A binder at this site on CtsR, a transcriptional regulator from Clostridioides difficile, had to suit two kinds of chemistry at once: nonpolar side chains presented by helices, and the charged groups and polar loops beside them. Covering nonpolar surface is generally favorable, whereas polar groups that lose contact with water need new partners. Every structure and binding outcome described here came from computational prediction rather than measurement.

Target sequence: MATMTDIIEKFIKDLMEEDNSIQIQRNELANLFSCAPSQINYVLTTRFTIDRGYYIESKKGGGGYVQIEKIRKSKDGHIRELLNEKIGSQISYKKAKELLEGLKESDLINERELKLILYAIDDKSLCMPIYELKEKVRSNILKNIIIGLFSIEE

Starting minibinder, 66 residues: SFEFDPDMTAAEYQAIFAKMSSEEQEETLLKVARALLDLRRSGDKTKEAQFAALVRQLYTNWLMAQ

In silico complex, binder last:
């Protein structure tokens, strides 16, 4: 059973189906669905996050416009920093998989790359006697993968 | 298949919408929201105001039925 949050999320994703980005005002979205601006902010902050493969930029001079984009290599400096913050110093397999699935949805990695990386960071591949060490090593591996994905080819 | 018709009255839309399955209602809500966005960006304020009222009522009825 869908909620209003689910409807708003699907609407935004449908708008992005032909493009990797949309630009829309928060008030425009709120008026469109006859809901509070706080509902729109909730959707944006919980359903359009960097670990789900999205980047949101609020435009200062645009009167409340937001730009919602799928993550792309052309924004590697800022987005790379945000991804590193999300990865942190330790990361579970579950959280790592969610982040990688977001990168695949944004076409930064393909299906084959996703599957190979998941095998590489699986607990079975991380031969550490303490679980906390597995998460630290996994974090470092992902951060290095992010460097490779966002390498400048110049 | 459901299609937006700008000449249909609010009462006619409500009657058709009420007979739809839950899945069809959700798809209709998405379609009318997209049509309203397109109308708003086209600048036709008369049609936008009329259609916005329809869309608001459809969402309200859908929420109350949940």

Each step applied its changes to the baseline, the best design up to that point. Target residues are always identified as such, and all others belong to the binder.

## Step 1: positions 59 and 62

The changes p.Tyr59Lys and p.Trp62Tyr, both in helix 3, increased predicted affinity. Tyr59 had rested against target Met4, Ile7 and Phe33. Lys59 kept the Met4 contact and hydrogen-bonded to the target backbone at Phe33 and Ser34. Tyr62 retained target Ala2 and Ile7 but gave up the tryptophan's contacts with Thr3 and Met4.

Lysine's hydrocarbon stem and charged tip plausibly suited this border between nonpolar surface and accessible backbone, although neither change was tested alone. Both entered the baseline.

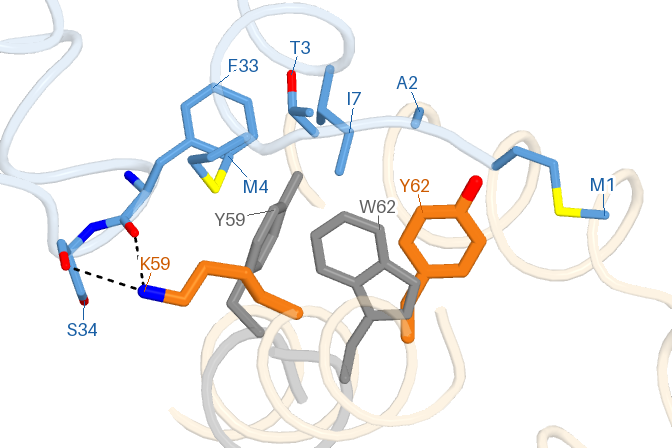
Changes p.Tyr59Lys and p.Trp62Tyr, with old side chains in gray, new ones in orange, and target residues including Ala2, Met4, Ile7, Phe33 and Ser34 in blue. Here and below, any dashes link polar atoms that lie close in one sampled model; some don't hold up in repeat predictions, and the text doesn't count them.

## Step 2: positions 8 and 55

With p.Met8Lys in a loop and p.Val55Met in helix 3, predicted binding was essentially unchanged. Neither residue at position 8 held a lasting contact with the target. Val55 had only grazed target Leu32, whereas the longer methionine reached target Phe33. Elsewhere, Leu30 gained target Ile7 and Ala33 lost target Leu32. The exchange brought no clear benefit, and the baseline stayed.

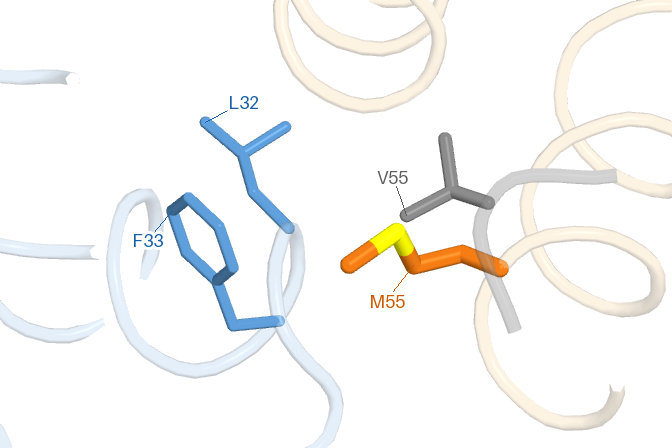
Change p.Val55Met beside target Leu32 and Phe33.

## Step 3: positions 36, 55 and 61

Combining p.Leu36His in helix 2 with p.Val55Met and p.Asn61Asp in helix 3 made predicted binding stronger. His36 lay against target Leu32 as leucine had, Met55 again reached target Phe33, and position 61 remained outside the interface. Glu26 gained contact with target Ala2, including a hydrogen bond to its backbone, while Leu30 picked up target Ile7 and Ala33 lost target Leu32.

Met55 had brought no gain in step 2, which suggested a role for the other changes or the combination, but the contacts did not settle the cause. All three were carried forward.

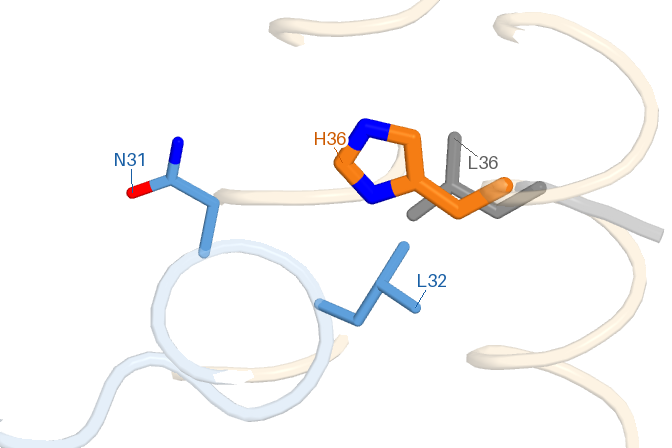
Change p.Leu36His beside target Asn31 and Leu32.

## Step 4: positions 40 and 56

Predicted affinity was much lower after p.Arg40Ile in helix 2 and p.Arg56Glu in helix 3. Arg40 had formed a salt bridge with target Glu28, and isoleucine found no lasting partner. Glu56 hydrogen-bonded to target Ser34, against which arginine had rested. Glu26 also shifted from target Ala2 and Ile7 to Lys10. Losing two positive charges together may have been costly, but neither change could be blamed individually. Both were discarded.

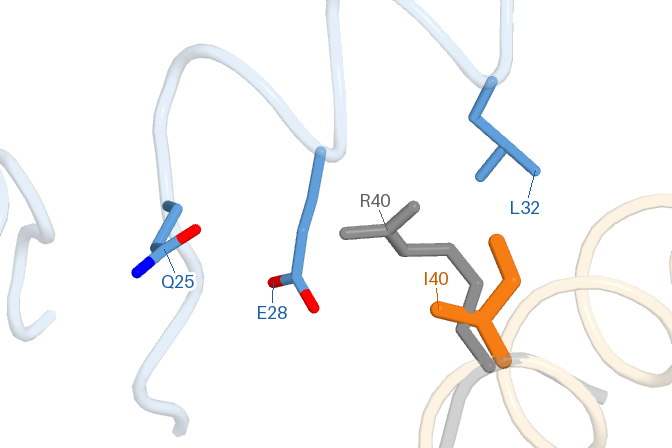
Change p.Arg40Ile with target Gln25, Glu28 and Leu32.

## Step 5: positions 23, 33 and 40

Three changes in helix 2, p.Glu23Ala, p.Ala33Pro and p.Arg40Ile, had a roughly neutral predicted effect. Position 23 stayed clear of the target. Pro33 kept alanine's contacts with target Phe11 and Phe33 and added Leu32, while Ile40 merely brushed target Glu28 and Leu32. Glu48 gained a hydrogen bond to target Asn31. The Arg40 salt bridge thus appeared dispensable in this combination, but the baseline was retained.

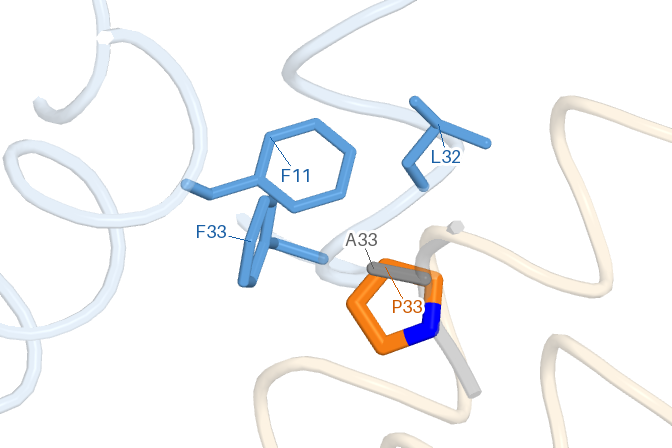
Change p.Ala33Pro among target Phe11, Leu32 and Phe33.

## Step 6: positions 22, 33 and 56

Predicted affinity held about steady with p.Ser22Ala, p.Ala33Pro and p.Arg56Glu. Position 22 in helix 2 lost a faint contact with target Met1, Pro33 added target Leu32, and Glu56 hydrogen-bonded to target Ser34. Possibly offsetting these gains, Glu26, Leu37 and Leu63 lost target Ile7, Phe11 and Met4, respectively. Each change from step 4 had now been tolerated separately, though only alongside Pro33. Nothing was carried forward.

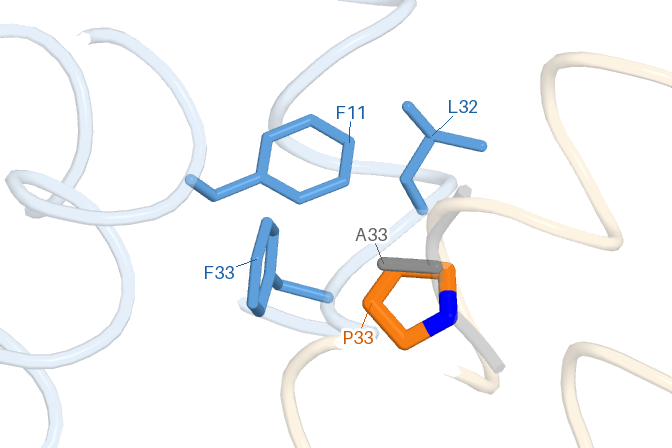
Target Phe11, Leu32 and Phe33 around p.Ala33Pro.

## Step 7: positions 52 and 66

The pair p.Ala52Tyr in helix 3 and p.Gln66Met at the chain's end left predicted binding much the same. Alanine had scarcely reached target Ser34, whereas tyrosine lay against target Asn31 and Ser34, with a backbone hydrogen bond to the latter. Met66 touched target Met1, as glutamine had. Extra contact along this polar edge may only have repaid the cost of displacing water. The baseline stood.

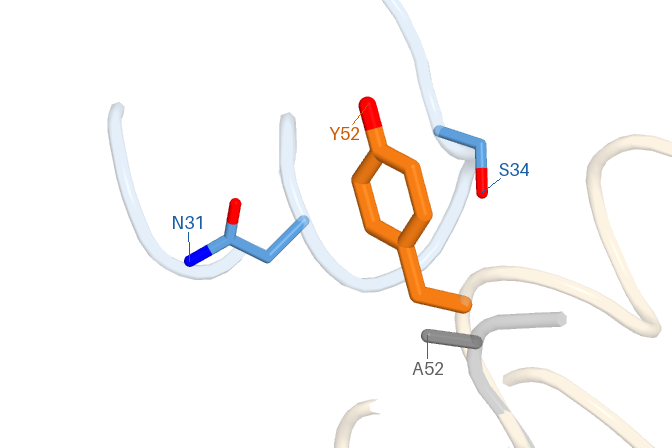
Change p.Ala52Tyr beside target Asn31 and Ser34.

## Step 8: positions 33 and 56

Applied without a third change, p.Ala33Pro and p.Arg56Glu had little predicted effect. Proline again added target Leu32, while Glu26 lost target Ile7 and Leu37 lost target Phe11. Glu56 only skimmed target Ser34, and Tyr62 and Gln66 made new contacts with target Ala2. Proline cannot donate a helical backbone hydrogen bond, so a small adjustment of helix 2 might explain the recurring losses. Neither change was kept.

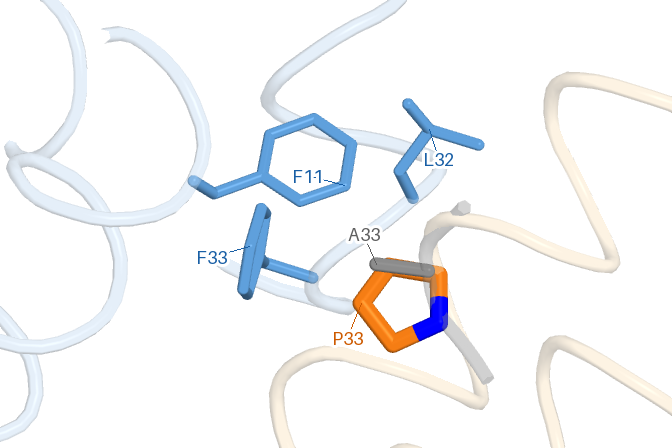
Change p.Ala33Pro with target Phe11, Leu32 and Phe33.

## Step 9: positions 33, 37 and 56

Together, p.Ala33Arg, p.Leu37Thr and p.Arg56Tyr made predicted binding far weaker, and the binder could not be placed reliably on the target. In the baseline, Ala33 had faced target Phe11 and Phe33, Leu37 had touched target Phe11, Leu15, Glu28 and Leu32, and Arg56 had met target Ser34. A bulky charge at 33 and a shorter, polar residue at 37 probably suited the nonpolar patch poorly, though the individual effects were unresolved. The set was rejected.

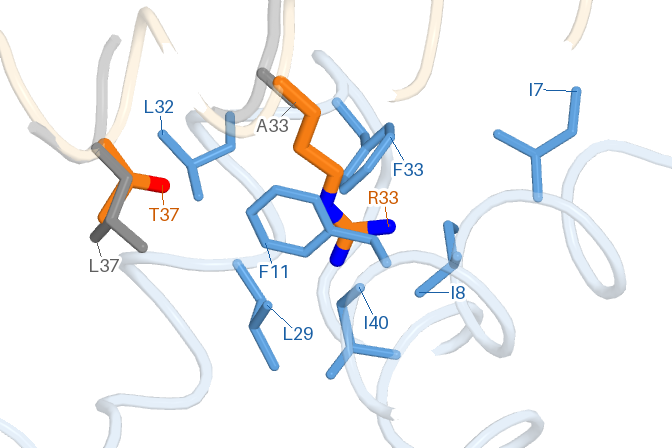
Changes p.Leu37Thr and p.Ala33Arg overlaid on the baseline pose, with target residues including Ile7, Phe11, Leu32 and Phe33.

## Step 10: positions 62 and 63

Predicted affinity hardly moved with p.Tyr62Phe and p.Leu63Ile in helix 3. Lacking the hydroxyl, Phe62 lost the hydrogen bond to the backbone of target Ala2, but it kept target Ile7 and gained Met4. Ile63 preserved leucine's contact with target Met4. Similar size and nonpolar coverage seemed sufficient here, and the baseline remained in place.

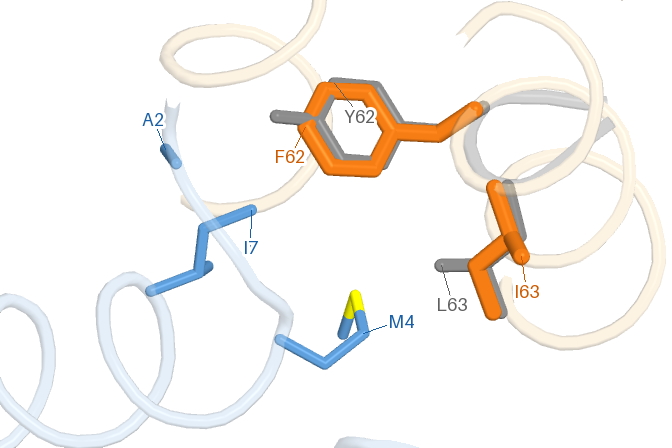
Changes p.Tyr62Phe and p.Leu63Ile near target Ala2, Met4 and Ile7.

## Step 11: positions 33 and 59

The predicted effect of p.Ala33Leu with p.Lys59Glu was strongly negative. Leu33 added target Leu32 to alanine's contacts, but Glu59 only grazed target Met4 and Phe33, and lysine's hydrogen bonds disappeared. Glu26 left target Ala2 and Ile7 for a salt bridge with target Lys10. A carboxylate cannot donate hydrogen bonds to backbone carbonyls, which offered one explanation, and the larger Leu33 may also have displaced helix 2. Both changes were dropped.

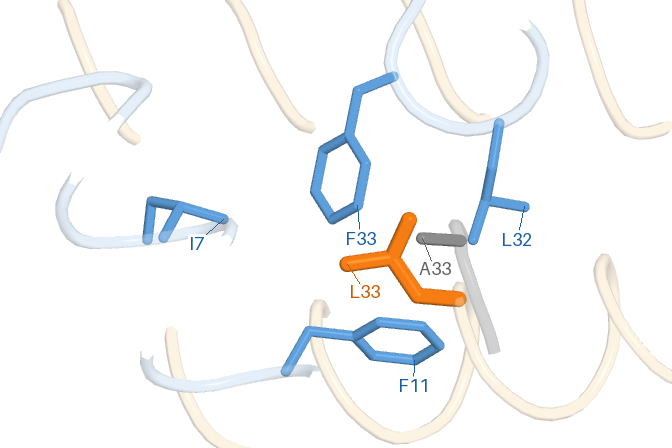
Change p.Ala33Leu among target Ile7, Phe11, Leu32 and Phe33.

## Step 12: positions 33 and 62

After p.Ala33Val and p.Tyr62Thr, predicted affinity decreased sharply. Val33 touched target Phe11, Leu32 and Phe33, but the short Thr62 lost tyrosine's hold on target Ala2 and Ile7. Glu26 also lost target Ala2, and Leu37 lost target Glu28. Removing the aromatic ring, introducing two beta-branched residues into helices, or both could have accounted for the decline. The baseline was kept.

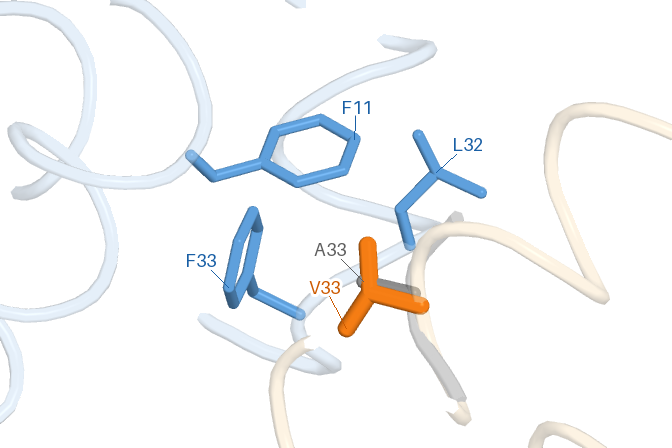
Change p.Ala33Val beside target Phe11, Leu32 and Phe33.

## Step 13: positions 7, 16 and 33

A variant carrying p.Asp7Asn in a loop, p.Ile16Glu in helix 1 and p.Ala33Pro roughly matched the baseline in predicted affinity. Positions 7 and 16 had no persistent target contact before or after. Proline's added contact with target Leu32 again came with losses, as Glu26 released target Ile7 and Leu37 released target Phe11 and Glu28. The variant was not adopted.

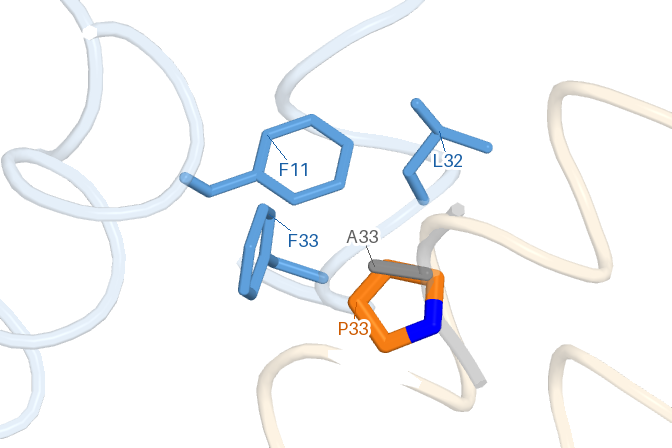
Change p.Ala33Pro next to target Phe11, Leu32 and Phe33.

## Step 14: positions 33, 40 and 51

No clear shift in predicted binding followed p.Ala33Pro, p.Arg40Ile and p.Phe51Leu. Position 51 in helix 3 stayed out of the interface, and Pro33 came with the same gains and losses as in step 13. Ile40 gave up the salt bridge to target Glu28, a loss once more tolerated in the presence of proline. The baseline was unaltered.

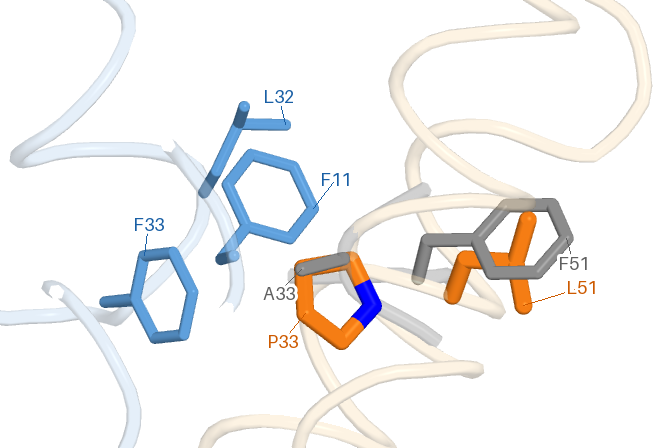
Changes p.Ala33Pro and p.Phe51Leu with target Phe11, Leu32 and Phe33.

## Step 15: positions 29 and 41

With p.Leu29Asn and p.Arg41His in helix 2, predicted affinity was far lower, and no dependable bound arrangement emerged. Leu29 had covered target Ile7, while Arg41 had paired with target Glu28 and hydrogen-bonded to the backbone of target Gln23. Asparagine is polar, and histidine is shorter than arginine and usually uncharged, so either change might have removed important support. Neither was retained.

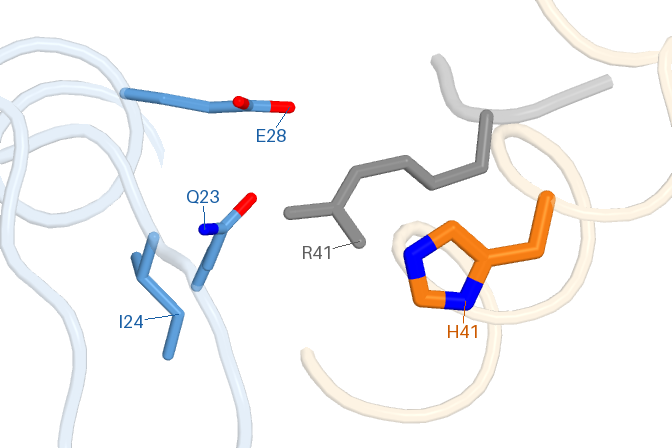
Change p.Arg41His near target Gln23, Ile24 and Glu28.

## Step 16: positions 26, 37 and 59

The changes p.Glu26Pro, p.Leu37Met and p.Lys59Glu gave weaker predicted binding. Pro26 stayed against target Ala2 and Ile7 but lost the hydrogen bond to the Ala2 backbone. Met37 kept leucine's nonpolar partners and lost target Glu28. Glu59 touched target Met4 and Phe33 without lysine's hydrogen bonds. Since nonpolar contact largely survived, the missing bonds to the target backbone were a plausible cause, consistent with step 11. The baseline stayed.

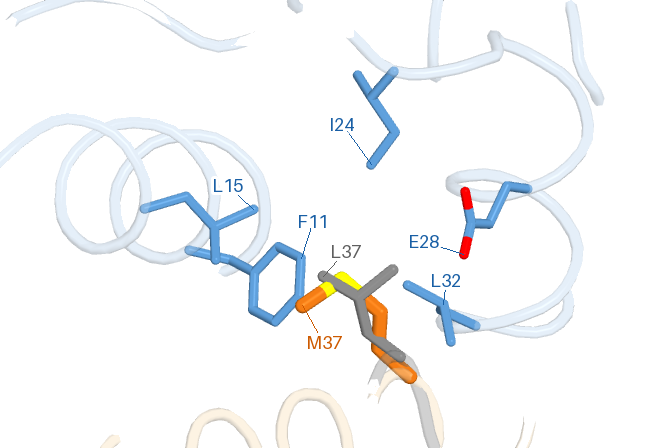
Change p.Leu37Met among target Phe11, Leu15, Ile24, Glu28 and Leu32.

## Step 17: positions 41, 56 and 62

Predicted affinity decreased greatly with p.Arg41Gln, p.Arg56Gln and p.Tyr62Leu. Gln41 lost arginine's links to target Gln23 and Glu28, whereas Gln56 still met target Ser34. Leu62 scarcely reached target Ile7 and made no hydrogen bond to target Ala2. Glu26 also lost target Ala2, and Leu37 lost target Phe11. Read with steps 12 and 15, this suggested roles for Arg41 and the ring at 62 without isolating either. The changes were discarded.

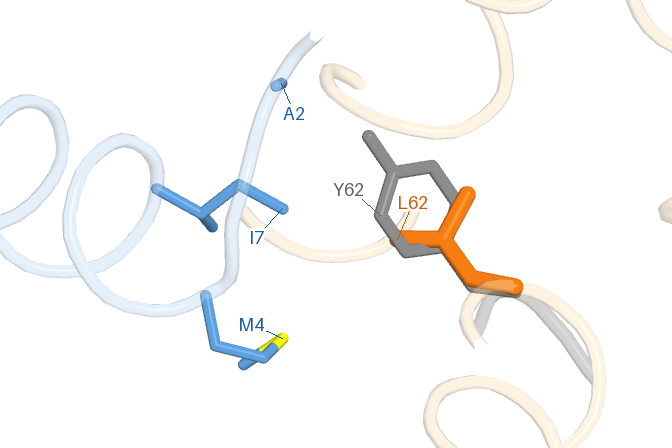
Change p.Tyr62Leu near target Ala2, Met4 and Ile7.

## The resulting design

The best design was the baseline established in step 3, carrying p.Leu36His, p.Val55Met, p.Tyr59Lys, p.Asn61Asp and p.Trp62Tyr. Its predicted affinity was much higher than that of the starting design.

Final sequence: SFEFDPDMTAAEYQAIFAKMSSEEQEETLLKVARAHLDLRRSGDKTKEAQFAALMRQLKTDYLMAQ

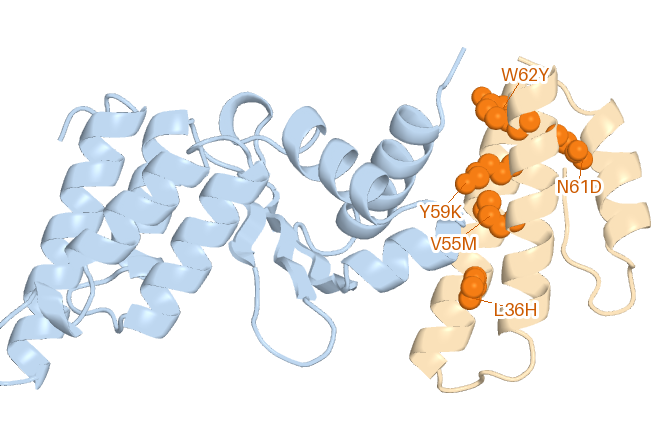
The whole final complex, with the target in pale blue, the binder in pale orange, and side chains that differ from the start as orange spheres.

The predictions favored nonpolar coverage of target Ile7, Phe11, Leu15, Leu32 and Phe33, supplied by Leu29, Leu30, Ala33 and Leu37 and flanked by Arg34, His36 and Met55. Position 33 accepted alanine or proline, whereas variants with valine, leucine or arginine there had much weaker predicted binding, always alongside other changes. Near the target's N-terminus, the predictions favored tyrosine or phenylalanine at 62 and accepted leucine or isoleucine at 63.

Around that patch, they favored polar side chains able to reach the target backbone: Lys59 at target Phe33 and Ser34, Glu26 at target Ala2, and Arg41 at target Gln23, with its salt bridge to target Glu28. Arg40 and Arg56 were each replaceable alongside Pro33, but replacing both without it was strongly disfavored.

Because every step combined changes, these preferences remained inferences. On that evidence, the predictions argued against bulk or charge at 33, small polar residues at 29 or 37, shorter neutral residues at 41, an acidic residue at 59, and loss of the aromatic ring at 62.